# Editing an antibody against a DUF2442 protein

The surface this antibody covers runs along a strand and into a loop, where acidic side chains lie beside a tryptophan, with arginines and accessible backbone nearby. It belongs to a DUF2442 domain-containing protein from Alphaproteobacteria. None of these binders has been made or assayed; all structures and outcomes are computed.

Target: MQAYRIESVHAISGTLTLVVKWRDGVEDVVDMTPVIQRSAPLRHLENHDLFSEVEVIDWGCAVGWRGDLGYGADTLHEQIRQQNMKAAG

Starting antibody Fv: VH: QVQLVQSGAEVKKPGSSVKVSCKASGGTSSRYVISWVRQAPGQGLEWMGGIVVKYGVTNYAQKFQGRVTITADESTSTAYMELSSLRSEDTAVYYCARSESPRRPFEFWGQGTLVTVSS VL: DIVMTQSPDSLAVSLGERATINCKSSQSVLNSNTQKDYLAWYQQKPGQPPKLLIYWASNRASGVPDRFSGSGSGTDFTLTISSLQAEDVAVYYCQQSYSKTITFGQGTKVEIK

Modelled complex:
Amino acid sequence: MQAYRIESVHAISGTLTLVVKWRDGVEDVVDMTPVIQRSAPLRHLENHDLFSEVEVIDWGCAVGWRGDLGYGADTLHEQIRQQNMKAAG
Amino acid sequence: QVQLVQSGAEVKKPGSSVKVSCKASGGTSSRYVISWVRQAPGQGLEWMGGIVVKYGVTNYAQKFQGRVTITADESTSTAYMELSSLRSEDTAVYYCARSESPRRPFEFWGQGTLVTVSS
Amino acid sequence: DIVMTQSPDSLAVSLGERATINCKSSQSVLNSNTQKDYLAWYQQKPGQPPKLLIYWASNRASGVPDRFSGSGSGTDFTLTISSLQAEDVAVYYCQQSYSKTITFGQGTKVEIK
Repeated sequence: MQAYRIESVHAISGTLTLVVKWRDGVEDVVDMTPVIQRSAPLRHLENHDLFSEVEVIDWGCAVGWRGDLGYGADTLHEQIRQQNMKAAG
Repeated sequence: QVQLVQSGAEVKKPGSSVKVSCKASGGTSSRYVISWVRQAPGQGLEWMGGIVVKYGVTNYAQKFQGRVTITADESTSTAYMELSSLRSEDTAVYYCARSESPRRPFEFWGQGTLVTVSS
Repeated sequence: DIVMTQSPDSLAVSLGERATINCKSSQSVLNSNTQKDYLAWYQQKPGQPPKLLIYWASNRASGVPDRFSGSGSGTDFTLTISSLQAEDVAVYYCQQSYSKTITFGQGTKVEIK
């Protein structure tokens, strides 16, 4: 069962970084570069124009690109948690 | 090729419920949406709701909220739509349709299931 | 809900002539991130399920003849059949999938004059 739902998402222009607003109102920033580089299905998203087309899909359960690429909200939330822990210390 | 096969026609009495099945075969994606769209005789298309099969998450048109339940069984690749408290105006052909996500078009359609509600 | 309004309700066109169907949404269906209008067109022949013709306002679905074209953006959309053929007699529906609640136009019946 998906625990997290996304209200909105956009890419920071010229980067592989997402700004994610959750339905509870919290906003998070996540660097997608490591995910994109290590995942063959996602690697073409290194193209910033394509990456910027990100949208909320599956009624808040994922973000996606051109309908064919999806990245789950719970997975994204875990990545944000990991990145925040790394930055703290 | 993706194919959607629906259960057969049903005749129901007012006040009862109907459950229509939609079995998907073919295709390469494990992530897709099954929606239910009905069409009363001589009328247009009306979206009832849908389910993201991978996540089990549903969304319903407000008109049907509280009367419709959409479920899916991944192990059999089958989605179900149950409509309760049937009335004569629920007489329609009920279609299932598949899209890759909620905002993508309905690329594949089932053959339709006629549900007739009469006393 | 986004209301989709088609015009005309019915249309009689001679074989080989152009058929034009309009669809207007009560709100924009353009996504600013993707620059795509979440607007599709379907054809439905008697006794058959609908068939996808056009998605994202102007993209033809696989196997759809190129006499079918879509245009428009935002709130105003057009389906054009450049040279009507006998097999094109059908009801045509526009549909938005921009909002969580999917809605269809009321349909336009196309007949041979």

The prefixes H: and L: mark the antibody's heavy and light chains, each numbered sequentially. Unprefixed residues belong to the target. Every variant is built from and compared with the running best, initially the starting design.

## Variant 1: L:N33L/L:N59T

L:N33 hydrogen-bonds to the backbone of V9 and V54, while L:N59 makes no consistent contact. What happens when they become leucine and threonine?

Prediction: The pair underperforms in silico. No reliable binding geometry emerges, but leucine, lacking a polar side chain, may suit exposed backbone poorly.

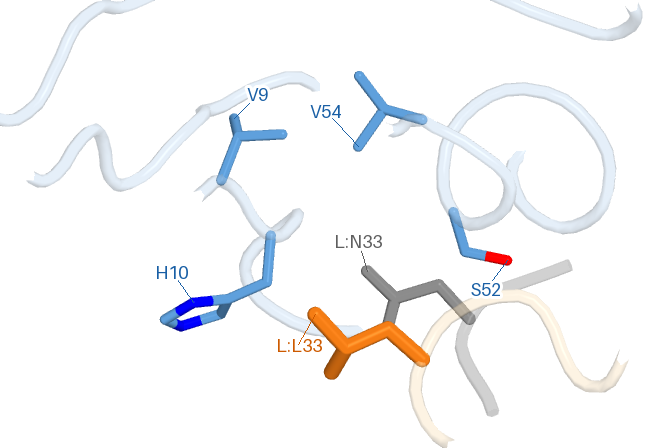
L:N33L is shown near V9 and V54, with the old side chain gray, the new one orange and target residues blue. Only one of the repeated predictions is pictured each time, with dashes for its possible hydrogen bonds; the text follows the consensus of the predictions, so the two can differ.

## Variant 2: H:I51L/H:V57T/H:N59F

H:I51 grazes W59, H:V57 rests against C61, and H:N59 lies against W59. How do leucine, threonine and phenylalanine fare in their places?

Prediction: Predicted affinity decreases sharply. The new contacts are uncertain; phenylalanine might crowd W59, though any of the edits could be responsible.

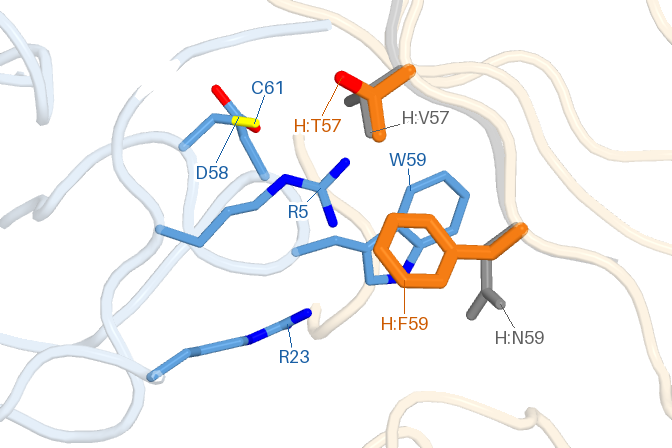
H:V57T/H:N59F appears with R5, W59 and C61.

## Variant 3: H:I51V/L:N33G

Valine shortens H:I51 at the edge of W59, and glycine removes the L:N33 side chain that bonds to V9 and V54. What does this trimming do?

Prediction: It is predicted to diminish binding. The complex cannot be placed reliably, but glycine may loosen the loop as well as remove a polar group.

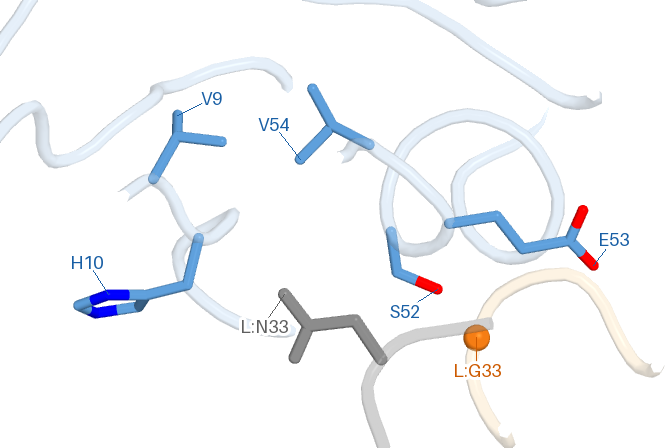
L:N33G is drawn beside V9, H10 and V54.

## Variant 4: H:E100Y/L:N31D/L:K100F

Aromatic rings replace H:E100, near the similarly charged D68, and L:K100, which touches W59 near positive R23. L:N31, brushing E55, becomes aspartate. What is the net effect?

Prediction: The combination is predicted to be harmful, and its geometry is unresolved. It removes possible repulsions but may introduce another at E55.

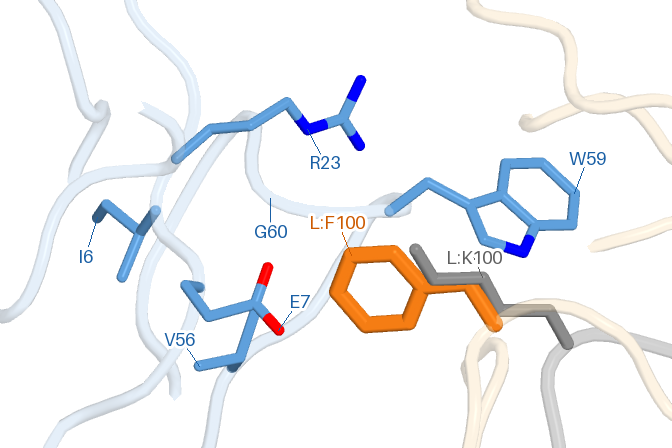
L:K100F is shown with R23 and W59.

## Variant 5: H:R104H/L:K100R

Histidine replaces H:R104, which hydrogen-bonds to the R66 backbone, and arginine replaces L:K100 beside W59 and R23. How does binding respond?

Prediction: Predicted affinity is lower, with no dependable structure to inspect. Histidine has less reach and is mostly neutral, while L:R100 presumably preserves the repulsion with R23.

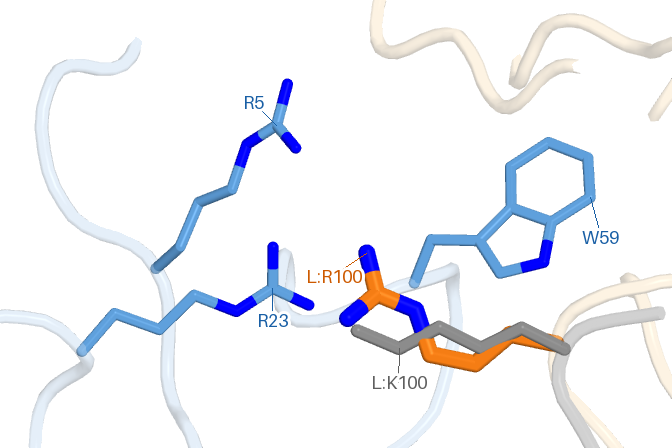
L:K100R appears alongside R5, R23 and W59.

## Variant 6: H:Y55W/L:K100I

H:Y55 lies against Q2, D58 and C61, and L:K100 against W59 near R23. What follows from a larger ring at the first and neutral isoleucine at the second?

Prediction: The edits are predicted to be harmless but bring no clear gain and are not kept. H:W55 retains the tyrosine's partners, reaches G72 and hydrogen-bonds to D58. L:I100 still touches W59, without the charge conflict. These contacts do not explain the lack of improvement.

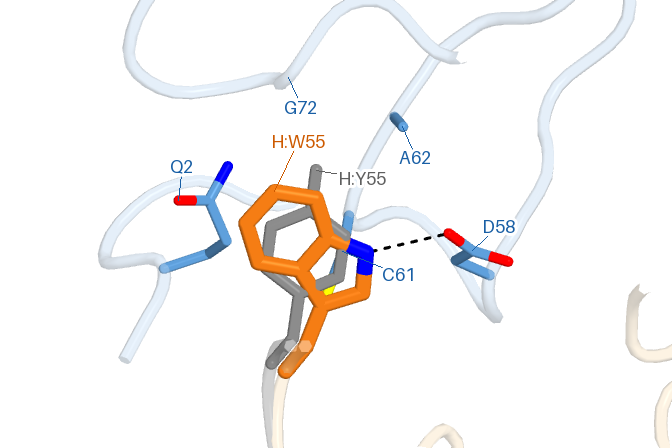
H:Y55W is drawn among Q2, D58, C61 and G72.

## Variant 7: H:P102V/L:N33Q

H:P102 sits against D58 and W59, and L:N33 bonds to the V9 and V54 backbone. What do valine and the longer amide glutamine change?

Prediction: Predicted affinity is about the same, so the starting design stays. H:V102 keeps the packing and adds a backbone hydrogen bond to D58, plausibly through the NH that proline lacks. L:Q33 retains the V54 bond only. Elsewhere, H:V33 meets W59 while H:R31 loses its bond to G67, so gains and losses may cancel.

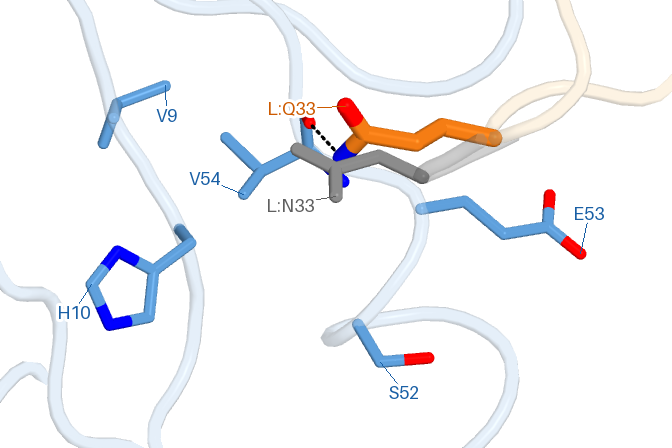
L:N33Q is shown beside V9, E53 and V54.

## Variant 8: H:G50F/L:N33I

H:G50, in faint contact with W59, gains a phenyl ring, and isoleucine replaces L:N33 at the V9 and V54 backbone. How does the added hydrophobic bulk fare?

Prediction: This variant underperforms badly in silico and yields no trustworthy arrangement. Phenylalanine may not fit where glycine sits, and isoleucine offers the backbone no polar partner.

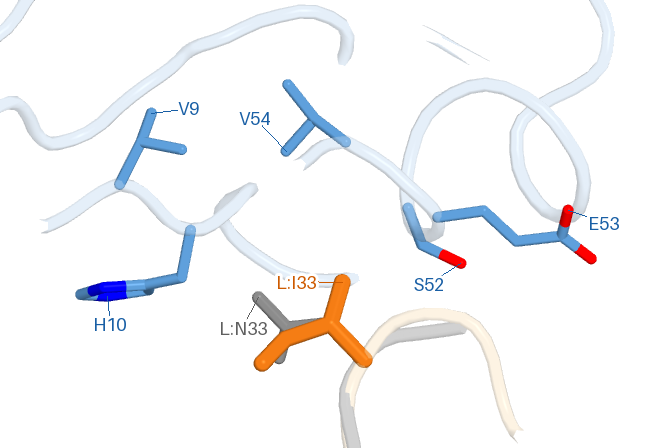
L:N33I is overlaid on the earlier design's pose near V9 and V54.

## Variant 9: H:R31L/H:R103Y

H:R31 forms a salt bridge with D58 and bonds to the G67 backbone, while H:R103 pairs with E55. What if they become leucine and tyrosine?

Prediction: Predicted affinity is far lower. Although the new contacts cannot be determined, removing positive charges that face an acidic patch is a likely cause.

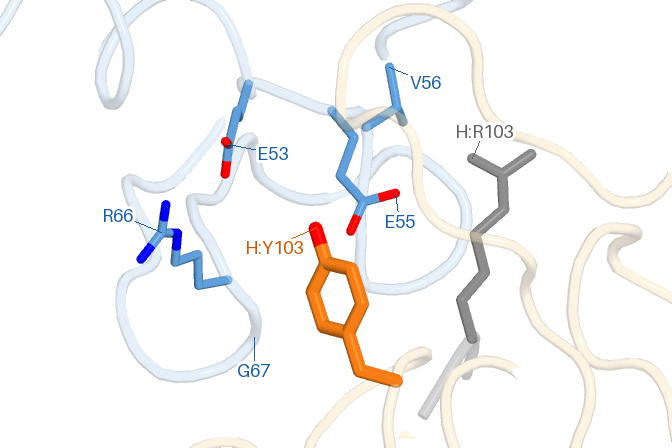
H:R103Y is laid onto the earlier design's pose beside E55 and R66.

## Variant 10: H:R31I/H:I51M/H:T58Y

Isoleucine replaces H:R31, the partner of D58 and G67. H:I51 and H:T58, both skimming W59, become methionine and tyrosine. How does this exchange turn out?

Prediction: It is predicted to be very harmful, and the binding mode is unclear. Losing the charge opposite D58 is again a suspect, though the other edits could disturb their loop.

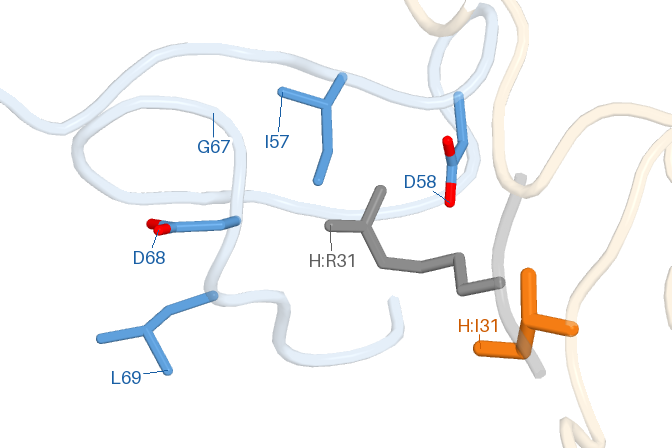
H:R31I appears with D58, G67 and D68.

## Variant 11: H:E100W/H:R104L/L:N33L

H:E100 sits near D68, H:R104 bonds to the R66 backbone, and L:N33 to that of V9 and V54. What do a tryptophan and two leucines do here?

Prediction: They are predicted to diminish binding greatly. No convincing complex results, but this polar surface may offer little hydrophobic packing in return for the groups removed.

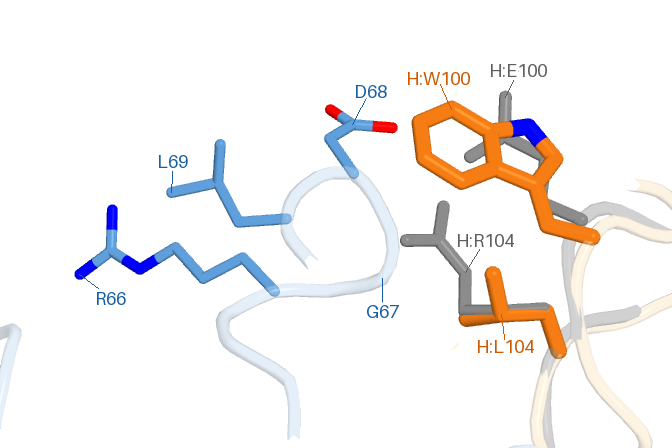
H:E100W/H:R104L is superposed on the earlier design's pose near R66 and D68.

## Variant 12: H:K54I/L:N33L/L:T34S

H:K54, without a regular partner, becomes isoleucine. Backbone-bonding L:N33 becomes leucine, and L:T34, against E53 and E55, shrinks to serine. What is the result?

Prediction: Predicted affinity decreases, leaving the starting design as the running best. The placement is uncertain. Every variant containing L:N33L fares poorly, which suggests a preference for polarity there, although none isolates that edit.

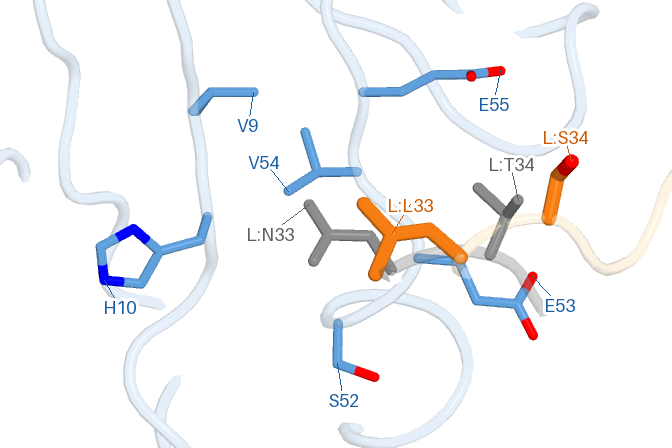
L:N33L/L:T34S is drawn with V9, E53, V54 and E55.

## Variant 13: H:V52I/L:S32R

H:V52, against D58 and W59, grows by one carbon to isoleucine. L:S32, with no lasting target contact, becomes arginine. How does the pair compare?

Prediction: It outperforms the starting design in silico and becomes the running best. H:I52 keeps the same partners, and H:V57 now also meets Q2, R5 and W59. The bonds from H:R31 to G67 and from L:N33 to V9 and V54 disappear, so they seem dispensable here. Isoleucine may fill its space better, while L:R32, still without a partner, might attract the acidic surface from a distance.

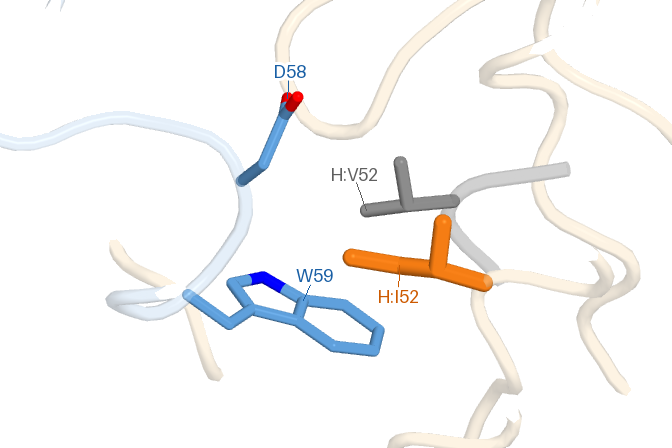
H:V52I is shown against D58 and W59.

## Variant 14: H:V57A/L:K100D

H:V57 now touches Q2, R5, W59 and C61, while L:K100 lies on W59 close to R23. What comes of shrinking the first to alanine and reversing the second's charge?

Prediction: Together the edits are predicted to boost binding, and both are carried forward. L:D100 forms a salt bridge with R23 and stays against W59. H:A57 makes only glancing contact, but the H:T58 backbone bonds to R5, H:Y55 bonds to D58, and H:V33 meets W59. Turning repulsion into attraction is a plausible explanation, though alanine may also let its loop settle.

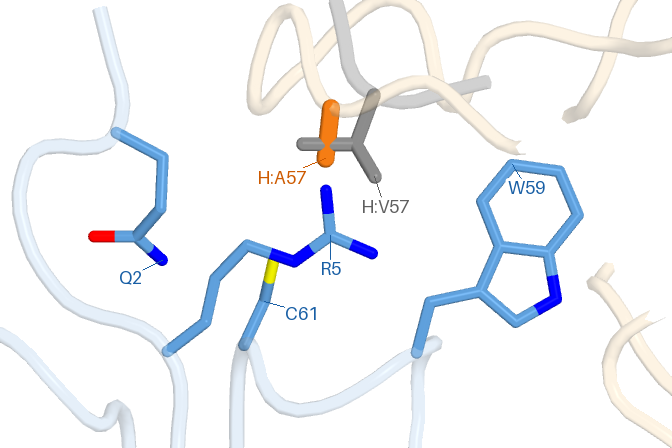
H:V57A appears among Q2, R5, W59 and C61.

## Variant 15: H:R31K/H:I51V/H:A57R

Lysine replaces H:R31 opposite D58, and valine replaces H:I51 at the fringe of W59. H:A57, brushing R5, W59 and C61, becomes arginine. Which way does affinity move?

Prediction: Predicted affinity increases, making this the running best. H:K31 preserves the D58 salt bridge, H:V51 remains peripheral, and H:R57 lies against C61. The antibody shifts, so that H:R104 pairs with E55 and L:N33 regains its V9 bond, while H:Y55 leaves D58 and C61. The benefit may come from this repositioning, and no single edit can be credited.

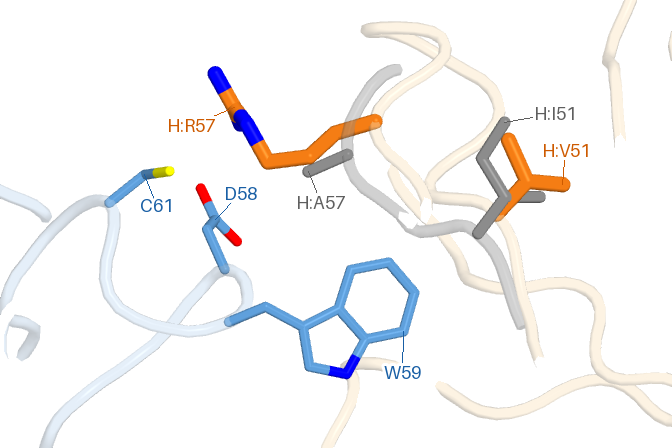
H:A57R/H:I51V is shown near D58, W59 and C61, with the old binder laid onto the new pose.

## Variant 16: H:S29F/L:N31W

H:S29 has no stable target contact, and L:N31 only grazes E55. What happens with phenylalanine and tryptophan in these positions?

Prediction: The pair is predicted to be strongly harmful and is dropped. H:F29 finds no partner, whereas L:W31 presses against E55 and hydrogen-bonds to it. However, the antibody moves, losing the salt bridges from H:K31 to D58 and H:R104 to E55, along with the L:N33 bond to V9. Those losses probably outweigh the new contacts.

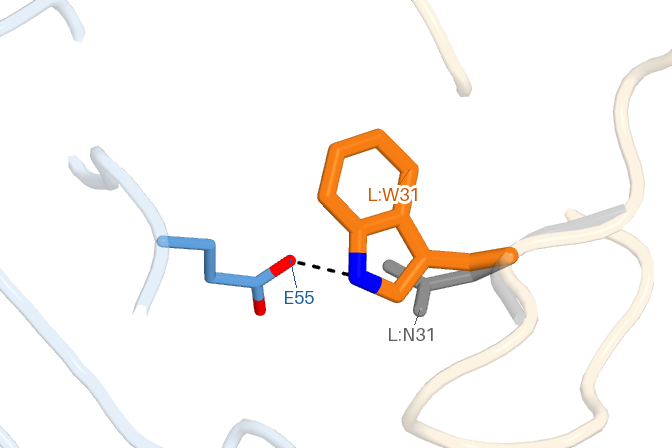
L:N31W appears beside E55, with the old binder superposed on the new pose.

## Variant 17: H:V51I/H:R57A/L:V29L

H:V51, skimming W59, returns to isoleucine, and H:R57, against C61, returns to alanine. L:V29, with no regular contact, becomes leucine. How does this partial reversal fare?

Prediction: It underperforms the running best in silico and is not kept. H:I51 stays peripheral, L:L29 finds no partner, and H:A57 touches R5. The antibody shifts, losing the H:R104 bridge to E55 and the L:N33 bonds to the target backbone. This suggests that H:V51, H:R57 or both support the previous orientation, although L:V29L could contribute to the decline.

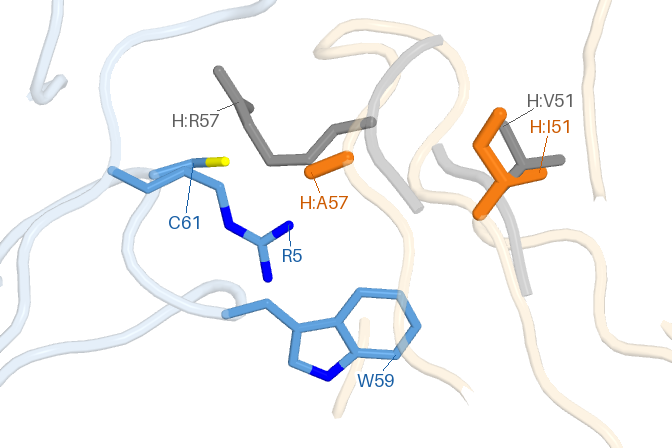
H:R57A/H:V51I is drawn with R5, W59 and C61, the old binder overlaid on the new pose.

## The resulting design

Variant 15 is the overall best, carrying H:R31K/H:I51V/H:V52I/H:V57R/L:S32R/L:K100D relative to the start. Its predicted affinity is far higher, and its interface is modelled with confidence.

Final sequence: VH: QVQLVQSGAEVKKPGSSVKVSCKASGGTSSKYVISWVRQAPGQGLEWMGGVIVKYGRTNYAQKFQGRVTITADESTSTAYMELSSLRSEDTAVYYCARSESPRRPFEFWGQGTLVTVSS VL: DIVMTQSPDSLAVSLGERATINCKSSQSVLNRNTQKDYLAWYQQKPGQPPKLLIYWASNRASGVPDRFSGSGSGTDFTLTISSLQAEDVAVYYCQQSYSDTITFGQGTKVEIK

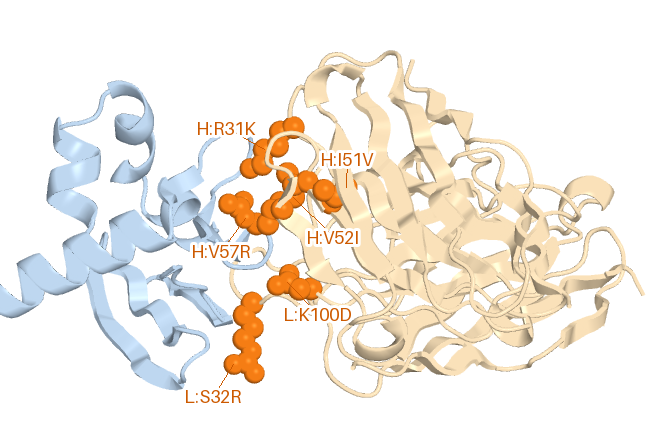
The whole final complex shows the target in pale blue, the binder in pale orange and side chains that differ from the start as orange spheres.

## What this target wants

The predictions favor matched charges: lysine or arginine at H:31 facing D58, an arginine facing E55 (H:R103 initially, H:R104 finally), and aspartate at L:100 facing R23. They also favor modestly sized side chains around W59, supplied by H:V33, H:I52, H:N59 and H:P102, with H:R57 against nearby C61.

In the first light-chain loop, polar groups appear preferable: an amide at L:33 near the V9 and V54 backbone, L:T34 against E53, and L:Y38 hydrogen-bonding to E55.

The predictions argue against hydrophobic replacements at H:31 or L:33, against removing the arginines at H:103 and H:104, and against large rings at H:50, H:59 or L:31. Because the edits come in groups, each of these preferences is an inference. Added contacts appear most useful when the salt bridges to D58 and E55 survive alongside them.